Mutations in an antibody Fv modelled against ThiS

Target, the bacterial thiamine biosynthesis protein ThiS: MTATLHINGRDEALPPDTPTVAALLAARGIAAGTRGVAVALNGAVVPARRWAETPLAPGDRIEIVRPLQGG

Starting Fv, heavy and light variable domains: VH: QVQLVQSGAEVKKPGASVKVSCKGSGYTFSYFSIHWVRQAPGQRLEWIGEILPFLNLIKYNQKFKGRVTLTVDISASTAYMELSSLRSEDTAVYYCARVEGHRNYRNALAIWGQGTLVTVSS VL: DVVMTQSPLSLPVTPGEPASISCRSSQSLLFSNGYNYLNWYLQKPGQSPQLLIYGASNRASGVPDRFSGSGSGTDFTLKISRVEAEDVGVYYCMQNLQTPYTFGQGTKVEIK

Backbone model:
């Protein structure tokens, strides 16, 4: 059974071994602690310090933004 | 506790603009998406748009694009909805609402302001 | 736009009896692996909407277990197993799968 996510408005299959936000970002070439990258999960910001501990679930809605916008 | 508190009722003439405020407290304001929803008398709820302040991500219902502007003042923990070129059909209660933030809820709107009545009459 | 259609639009009930409200969407709200982007709200007289059900079937925090949601895809149901006086108000279904997010017409539940 393949898990899927909404990423930046598109339905995408969740790659194997991507249990967390950090793992998803790594699969997309974005290293832990990369500055200028912002992530929101289900309408709420996930600070970079919490990417590694933030789990993903099927149907999660994720926005990944470069460069960082707003305050 | 998390709260959204809106500005008071407004009476406007057709053609004017209105700016409704929504002050958030009890949480990191810039981290959570704020949505705007209105309800005309006796009518269904209608989604206007959303803004996620930290990312400056804004989405509008196209029905209102060109007349509505969503903004925030992060230092004041306040979101604003401005609607221009008002018509009598814009008479409604305007709500702000915030996503819960817990992943199980997805983007469901769990926390609502008290509403702001905007009356447009000649 | 996804059109949300509720029935009935008016539902007079006797306290202690069950109530059932139907909601249909013009396109499927089912996302991968079983999540339905369908929410139910109650707006009590003079109050803001309050979230009752998310994901078609999950009760929001603090919502009594007499409320239950079911359905998938395009057909959804909210049930109140035993209506209490505090349950009067207008019930709305809402889809949050795609913008613009849209609501049903509302079902007014009132004591007869």
């Amino acid at each position: 059974m393949t898990a899927t996510l909404h990423i930046n408005g598109r339905d995408e299959a969740l790659p194997p071994d991507t249990p967390t936000v950090a793992a998803l970002l790594a699969a997309r070439g974005i290293a832990a602690g990369t500055r200028g990258v912002a992530v929101a999960l289900n309408g709420a910001v996930v600070p970079a310090r919490r990417w590694a501990e933030t789990p993903l679930a099927p149907g999660d809605r994720i926005e990944i933004v470069r460069p960082l916008q707003g305050g | 506790q998390v709260q959204l508190v809106q500005s008071g009722a407004e009476v406007k003439k057709p053609g004017a603009s209105v700016k409704v405020s929504c002050k958030g407290s009890g949480y990191t304001f810039s981290y959570f998406s704020i949505h705007w929803v209105r309800q005309a008398p006796g009518q269904r709820l209608e989604w206007i748009g959303e803004i996620l302040p930290f990312l400056n991500l804004i989405k509008y219902n196209q029905k209102f694009k060109g007349r509505v502007t969503l903004t925030v003042d992060i230092s004041a923990s306040t979101a604003y909805m401005e609607l221009s070129s008002l018509r009598s059909e814009d008479t409604a209660v305007y709500y702000c609402a915030r996503v819960e933030g817990h992943r199980n809820y997805r983007n469901a709107l769990a926390i609502w302001g008290q509403g702001t009545l905007v009356t447009v009459s000649s | 736009d996804v059109v949300m259609t509720q029935s009935p639009l008016s539902l007079p009930v006797t306290p202690g009896e069950p109530a059932s409200i139907s909601c249909r969407s013009s396109q499927s709200l089912l996302f991968s692996n079983g999540y339905n982007y369908l929410n139910w709200y109650l707006q009590k007289p003079g109050q803001s909407p309050q979230l009752l059900i998310y994901g078609a079937s999950n009760r929001a925090s603090g919502v009594p277990d007499r409320f239950s949601g079911s359905g998938s895809g395009t057909d959804f149901t909210l049930k109140i197993s035993r209506v209490e006086a505090e349950d009067v108000g207008v019930y709305y279904c809402m889809q949050n799968l795609q913008t613009p997010y849209t609501f049903g017409q509302g079902t007014k539940v009132e004591i007869k």

The site on ThiS comprised strand residues Thr4 to His6, Asp11, Ala38 to Leu41, Glu63 and Val65, with loop residues Asn42 to Val45, Pro47 and Pro55 to Arg61. Numbering is sequential along each chain; antibody residues are marked heavy or light, and all others belong to the target. All structures and binding effects were computed, and none was measured. Each design was made from the running best, initially the starting Fv, and compared with it.

Design 1. Heavy G101F/light Y37T added a ring to CDR-H3 and removed one from CDR-L1. Neither original residue had assignable contacts, because the starting Fv could not be placed reliably on ThiS. The mutations yielded a predicted binder equivalent to the running best. Its placement was also uncertain, and neither mutation was kept.

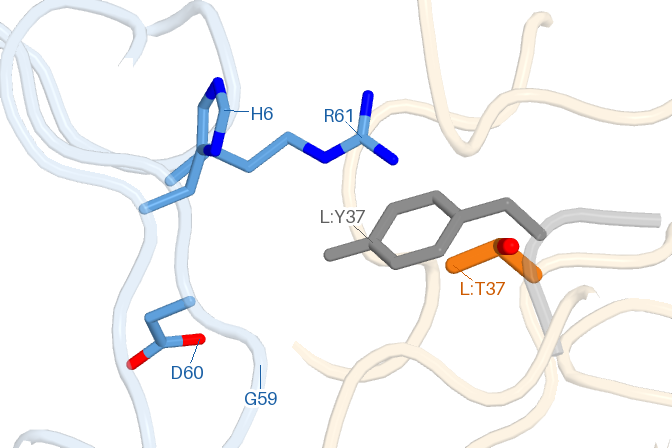
Light Y37T with target His6, Gly59, Asp60 and Arg61, showing the old side chain in gray, the new one in orange and the target residues in blue. In every panel, a dashed line is a polar contact in that particular model; the text counts only contacts that most of the models share.

Design 2. Heavy V99I enlarged a CDR-H3 valine whose contacts were undefined. The variant was expected to show weaker binding than the running best and was dropped. No dependable binding geometry emerged to explain the loss.

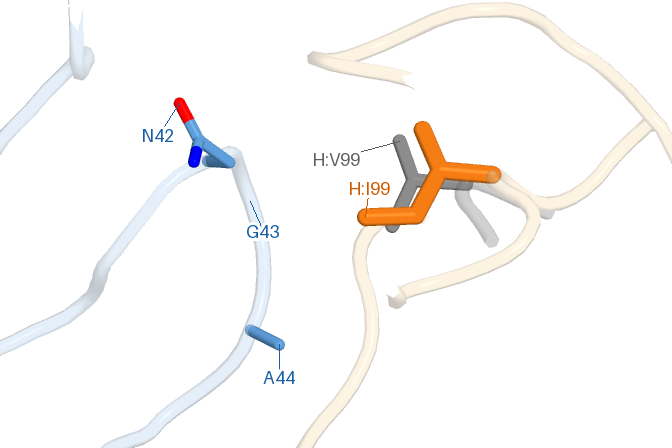
Heavy V99I with target Asn42, Gly43 and Ala44.

Design 3. Heavy L55F/R106K changed a CDR-H2 leucine and a CDR-H3 arginine, both without established partners. The computed effect was neutral for binding. The complex remained poorly defined, and the starting Fv was retained.

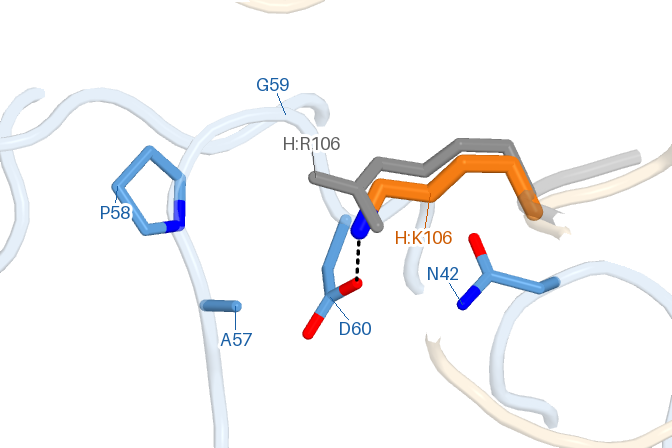
Heavy R106K with target Asn42 and Ala57 to Asp60.

Design 4. Heavy Y31F/R103L removed a hydroxyl from CDR-H1 and a positive charge from CDR-H3, again where contacts were unknown. The variant was expected to bind about as tightly as the running best. Its orientation on ThiS stayed unresolved, and it was not kept.

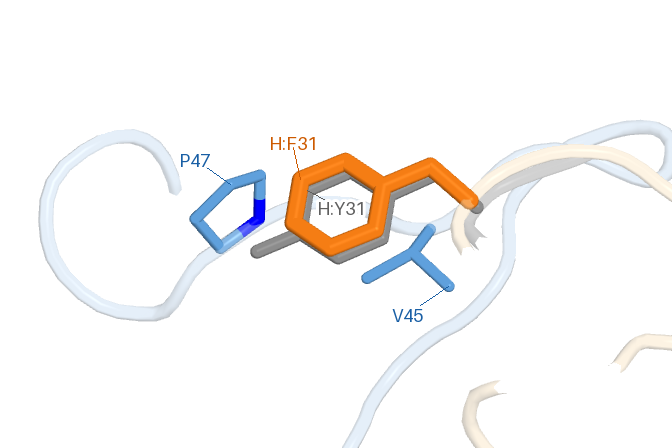
Heavy Y31F with target Val45 and Pro47.

Design 5. Heavy F54M/light F31R replaced phenylalanines in CDR-H2 and CDR-L1 that had no assigned contacts. The pair yielded a predicted binder comparable to the running best and was set aside. Heavy Met54 lay against Val45 and light Arg31 grazed Asp11, but these contacts brought no evident advantage.

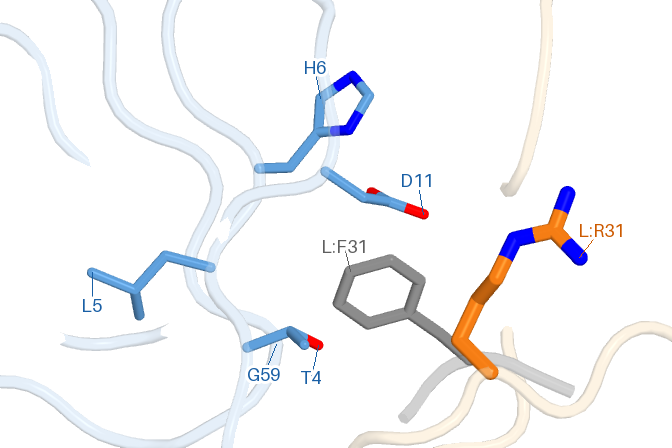
Light F31R with target Thr4, Leu5, His6, Asp11 and Gly59.

Design 6. Heavy R106K alone replaced the CDR-H3 arginine, whose partners were still undefined. The variant was predicted to show stronger binding and became the running best. Heavy Lys106 rested against Asn42, Gly59 and Asp60, hydrogen-bonded to the Pro58 backbone and formed a salt bridge with Asp60. Arginine is also positive, so the smaller ammonium group of lysine probably fitted this loop better. By inference, heavy L55F had offset the benefit in design 3.

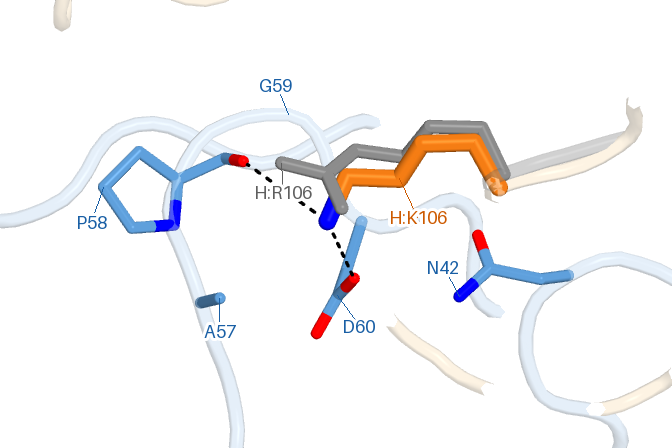
Heavy R106K with target Asn42 and Ala57 to Asp60.

Design 7. Heavy F54Y/V99P altered a phenylalanine that covered Ala38 and Val45 and a valine that lay against Gly43. The modelled effect on binding was neutral, and neither mutation was kept. Both replacements preserved those contacts. Heavy His102 gained packing on Leu41 and backbone hydrogen bonds to Leu41 and Asn42, while heavy Ser33, Arg103 and Lys106 lost interactions with Gly43, Asn42 and Asp60, respectively. The gains and losses may have cancelled.

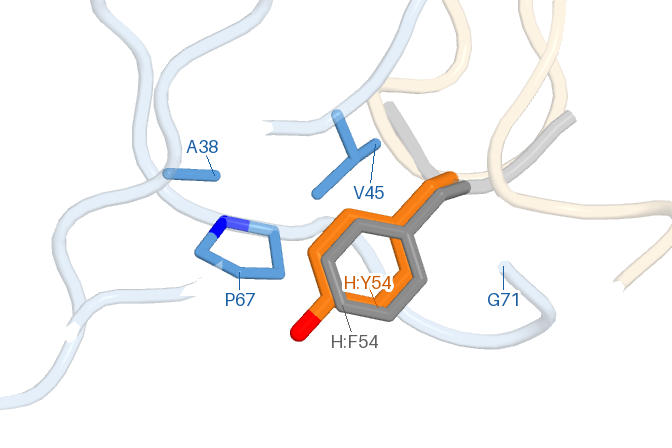
Heavy F54Y with target Ala38, Val45, Pro67 and Gly71.

Design 8. Heavy F54M/K106D replaced the ring on Ala38 and Val45 and the lysine paired with Asp60. The variant was expected to bind more weakly than the running best and was discarded. Heavy Met54 retained Val45, but heavy Asp106 only brushed Asn42, Gly59 and Arg61. Heavy Arg103 lost its backbone hydrogen bond to Asn42, although heavy Tyr31 reached Pro47. Exchanging a salt bridge for a like charge near Asp60 was the likeliest cause, though it was not tested alone.

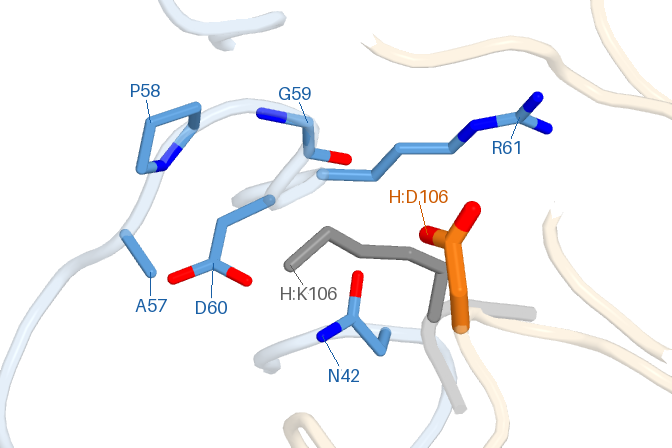
Heavy K106D with target Asn42 and Ala57 to Arg61.

Design 9. Heavy L52V shortened a CDR-H2 leucine in marginal contact with Ala40, Gly43 and Val45. It yielded a far looser predicted binder and was rejected. The Fv no longer had a well-defined position on ThiS. Such slight contacts did not explain so large a loss; the leucine may have supported the shape of neighbouring loops.

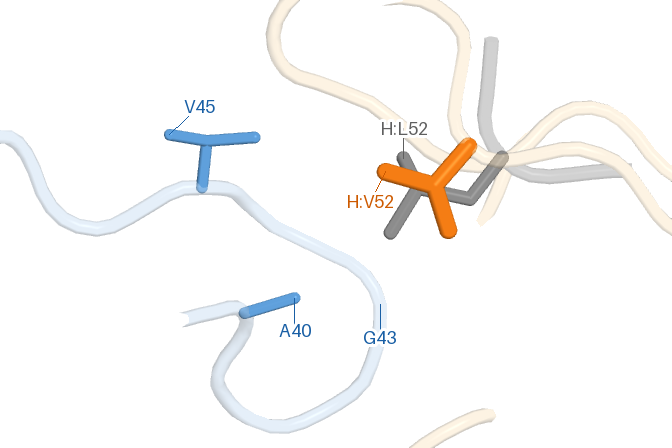
Heavy L52V with target Ala40, Gly43 and Val45.

Design 10. Heavy F54E/N107E put glutamates in place of the ring on Ala38 and Val45 and a CDR-H3 asparagine that touched Arg61. The variant was predicted to show stronger binding than the running best, and both mutations were carried forward. Heavy Glu54 still met Val45. Heavy Glu107 packed against Asn42 and Gly43, hydrogen-bonded to the Gly43 backbone and formed a salt bridge with Arg61, while heavy Lys106 lost contact with Asn42. The new charge pair was a plausible source of the gain, but this design did not separate the mutations.

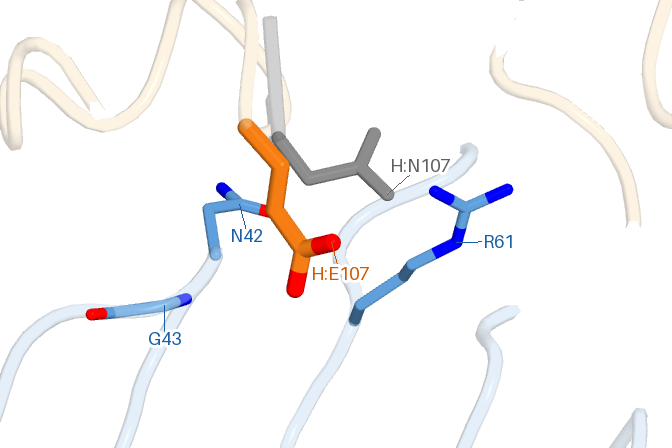
Heavy N107E with target Asn42, Gly43 and Arg61.

Design 11. Heavy K106T/light L97Q changed the lysine that contacted Gly59 and paired with Asp60, and a CDR-L3 leucine whose backbone hydrogen-bonded to Arg61. The computed effect was unfavorable for binding, and the pair was dropped. Light Gln97 kept the backbone bond, whereas heavy Thr106 only skimmed Asn42 and Gly59. As in design 8, the missing salt bridge was the probable cause, although the accompanying mutation could have contributed.

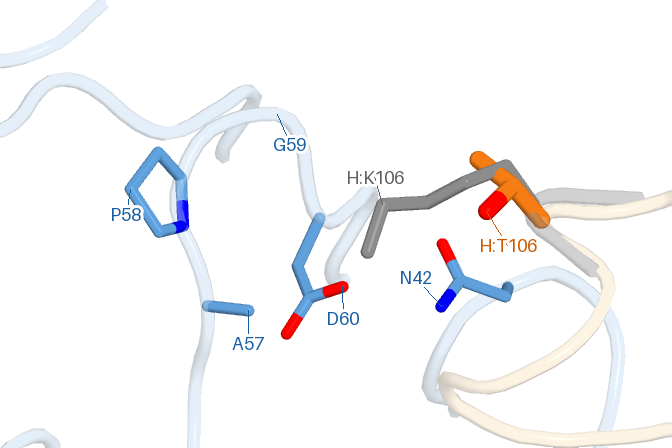
Heavy K106T with target Asn42 and Ala57 to Asp60.

Design 12. Heavy E54F restored phenylalanine where glutamate lay against Val45. The variant was expected to bind about as tightly as the running best, so the glutamate stayed. The ring touched Ala38 as well as Val45, apparently to little benefit. This pointed to heavy N107E as the source of the gain in design 10.

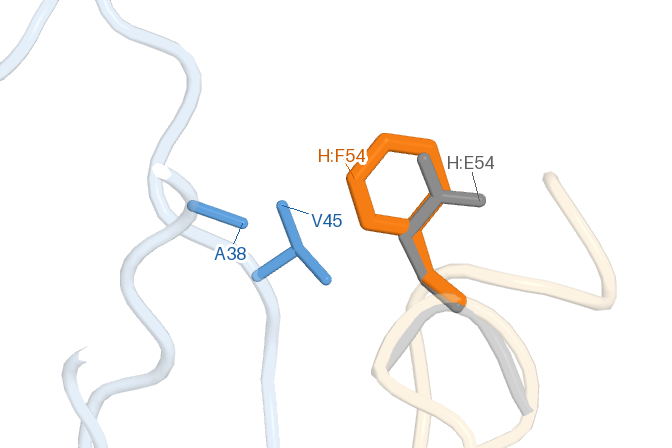
Heavy E54F with target Ala38 and Val45.

Design 13. Heavy S33D replaced a CDR-H1 serine that sat against Gly43 and shared a backbone-to-backbone hydrogen bond with it. The mutation yielded a looser predicted binder and was not kept. Heavy Asp33 preserved both interactions; heavy His102 engaged Leu41 and Asn42, and heavy Arg103 lost its bond to Asn42. Similar shifts had been tolerated in design 7, so the contacts left the result unexplained. Partly burying a carboxylate against the target backbone may have been costly.

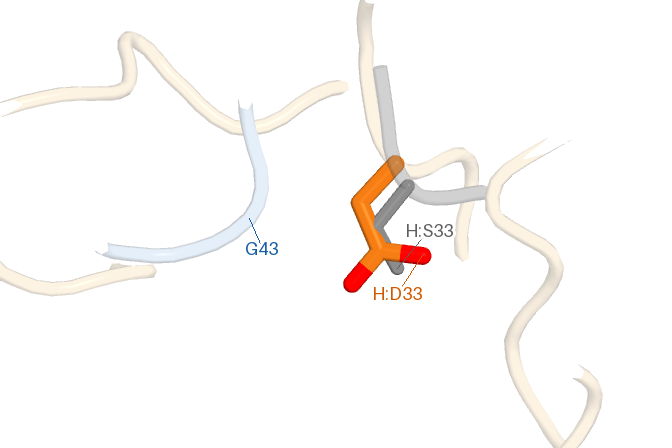
Heavy S33D with target Gly43.

Design 14. Heavy L55N substituted an amide for the CDR-H2 leucine that packed against Ala38 and Val65. The variant was predicted to show much weaker binding than the running best and was rejected. No reliable arrangement of the complex remained. Asparagine is near leucine in size but polar, suggesting that these strand residues needed a hydrophobic partner.

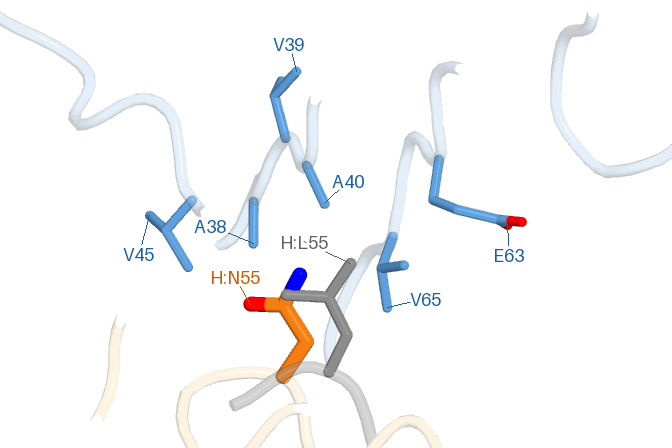
Heavy L55N with target Ala38 to Ala40, Val45, Glu63 and Val65.

Design 15. Heavy F32Q/G101V changed a CDR-H1 phenylalanine that rested on Ala44 and a CDR-H3 glycine that grazed it. The modelled effect was strongly unfavorable for binding, and both mutations were discarded. The Fv could no longer be positioned with confidence. Loss of aromatic packing, or crowding and backbone strain from the branched valine, could each have been responsible.

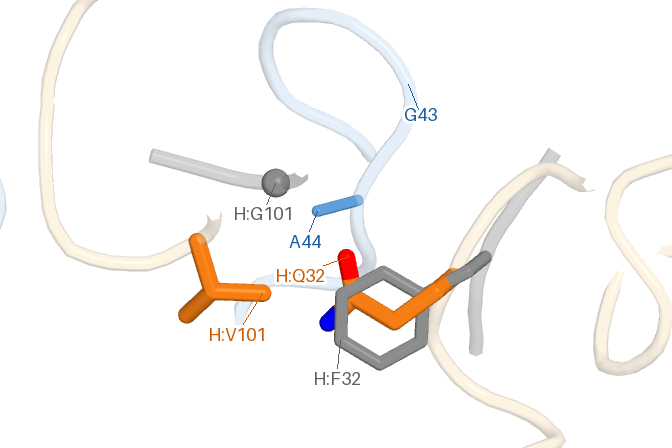
Heavy F32Q/G101V with target Gly43 and Ala44.

Design 16. Heavy I34L/light G34A altered residues in CDR-H1 and CDR-L1, neither in persistent contact with ThiS. The variant was expected to bind far more tightly and became the running best. Heavy Leu34 still made no steady contact, but light Ala34 and nearby light Ser32 now packed against Pro58. The added methyl group may have given the proline ring a nonpolar partner and steadied CDR-L1. An indirect contribution from heavy I34L could not be excluded.

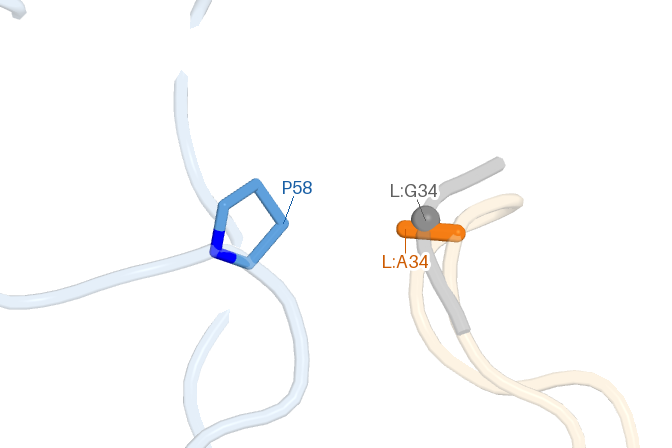
Light G34A with target Pro58.

Design 17. Heavy L55F/K59N replaced the leucine on Ala38, Ala40, Glu63 and Val65 and a CDR-H2 lysine that just reached Glu63. The pair yielded a looser predicted binder and was dropped. Heavy Phe55 kept the leucine's partners and added Val39, heavy Asn59 made no lasting contact, and light Ser32 left Pro58. The ring may have been too bulky, consistent with designs 3 and 6, although removing a positive charge near Glu63 could also have mattered.

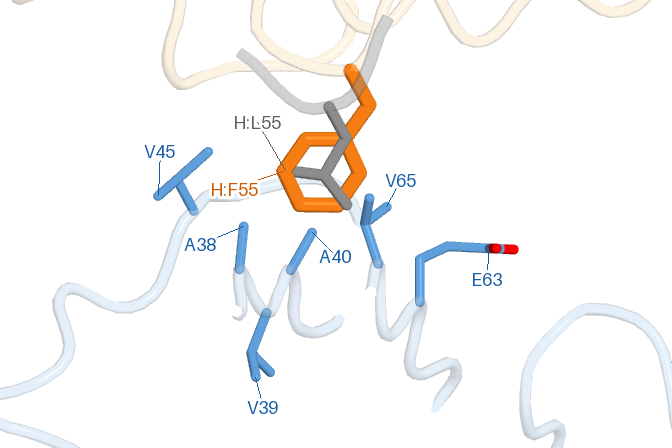
Heavy L55F with target Ala38 to Ala40, Val45, Glu63 and Val65.

Design 18. Heavy G101R/light Y101H changed the glycine that grazed Ala44 and a CDR-L3 tyrosine hydrogen-bonded to Arg61. The variant was predicted to show binding on par with the running best and was not adopted. Neither new residue engaged ThiS steadily. Light Tyr37 gained a hydrogen bond to His6, heavy Lys106 shifted its packing from Asp60 to Asn42, and light Ser32 lost Pro58. These changes may have balanced, and glycine appeared not to be essential at heavy position 101.

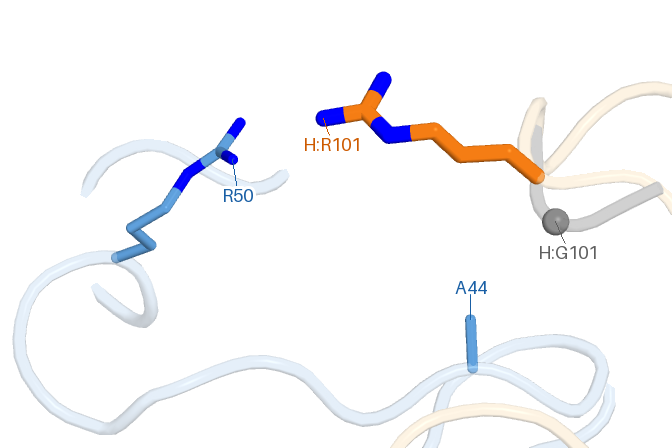
Heavy G101R with target Ala44 and Arg50.

The best overall was design 16, which carried heavy I34L/F54E/R106K/N107E and light G34A. It was predicted to bind far better than the starting Fv, through a well-defined interface.

Final Fv: VH: QVQLVQSGAEVKKPGASVKVSCKGSGYTFSYFSLHWVRQAPGQRLEWIGEILPELNLIKYNQKFKGRVTLTVDISASTAYMELSSLRSEDTAVYYCARVEGHRNYKEALAIWGQGTLVTVSS VL: DVVMTQSPLSLPVTPGEPASISCRSSQSLLFSNAYNYLNWYLQKPGQSPQLLIYGASNRASGVPDRFSGSGSGTDFTLKISRVEAEDVGVYYCMQNLQTPYTFGQGTKVEIK

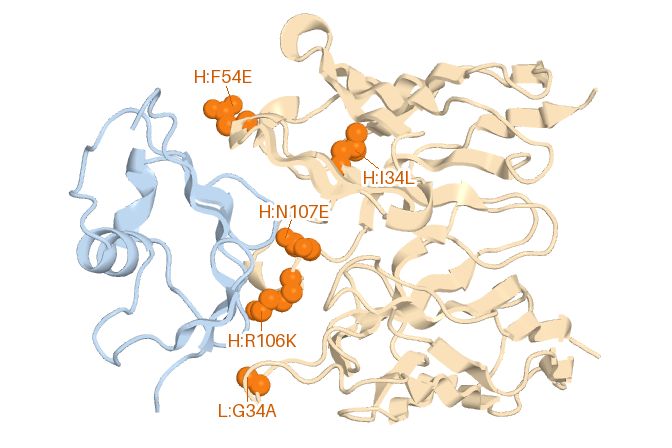
The whole final complex, with ThiS in pale blue, the Fv in pale orange and side chains that differ from the start as orange spheres.

The predictions favored complementary charges opposite Asp60 and Arg61: lysine at heavy 106 and glutamate at heavy 107. Arginine served less well at heavy 106, and designs carrying aspartate or threonine there lost predicted binding. In the final model, heavy Arg103 also paired with Asp60, while light Tyr101 and the backbones of light Asn96 and Leu97 hydrogen-bonded to Arg61.

Around these charges, the predictions favored closely fitted, uncharged side chains. These included leucine at heavy 55, against Ala38, Ala40 and Val65, and leucine at heavy 52 despite its slight contacts. Heavy Tyr31 and Ser33 bonded backbone to backbone with Val45 and Gly43, flanking heavy Phe32 on Ala44. Light Phe31 covered Thr4 to His6, and alanine at light 34, facing Pro58, was favored together with leucine at heavy 34. Heavy 54 was permissive, accepting phenylalanine and glutamate about equally.

The predictions argued against a shorter side chain at heavy 52, a polar or probably a bulkier one at heavy 55, aspartate at heavy 33, isoleucine at heavy 99 in the starting Fv, and the heavy F32Q/G101V combination.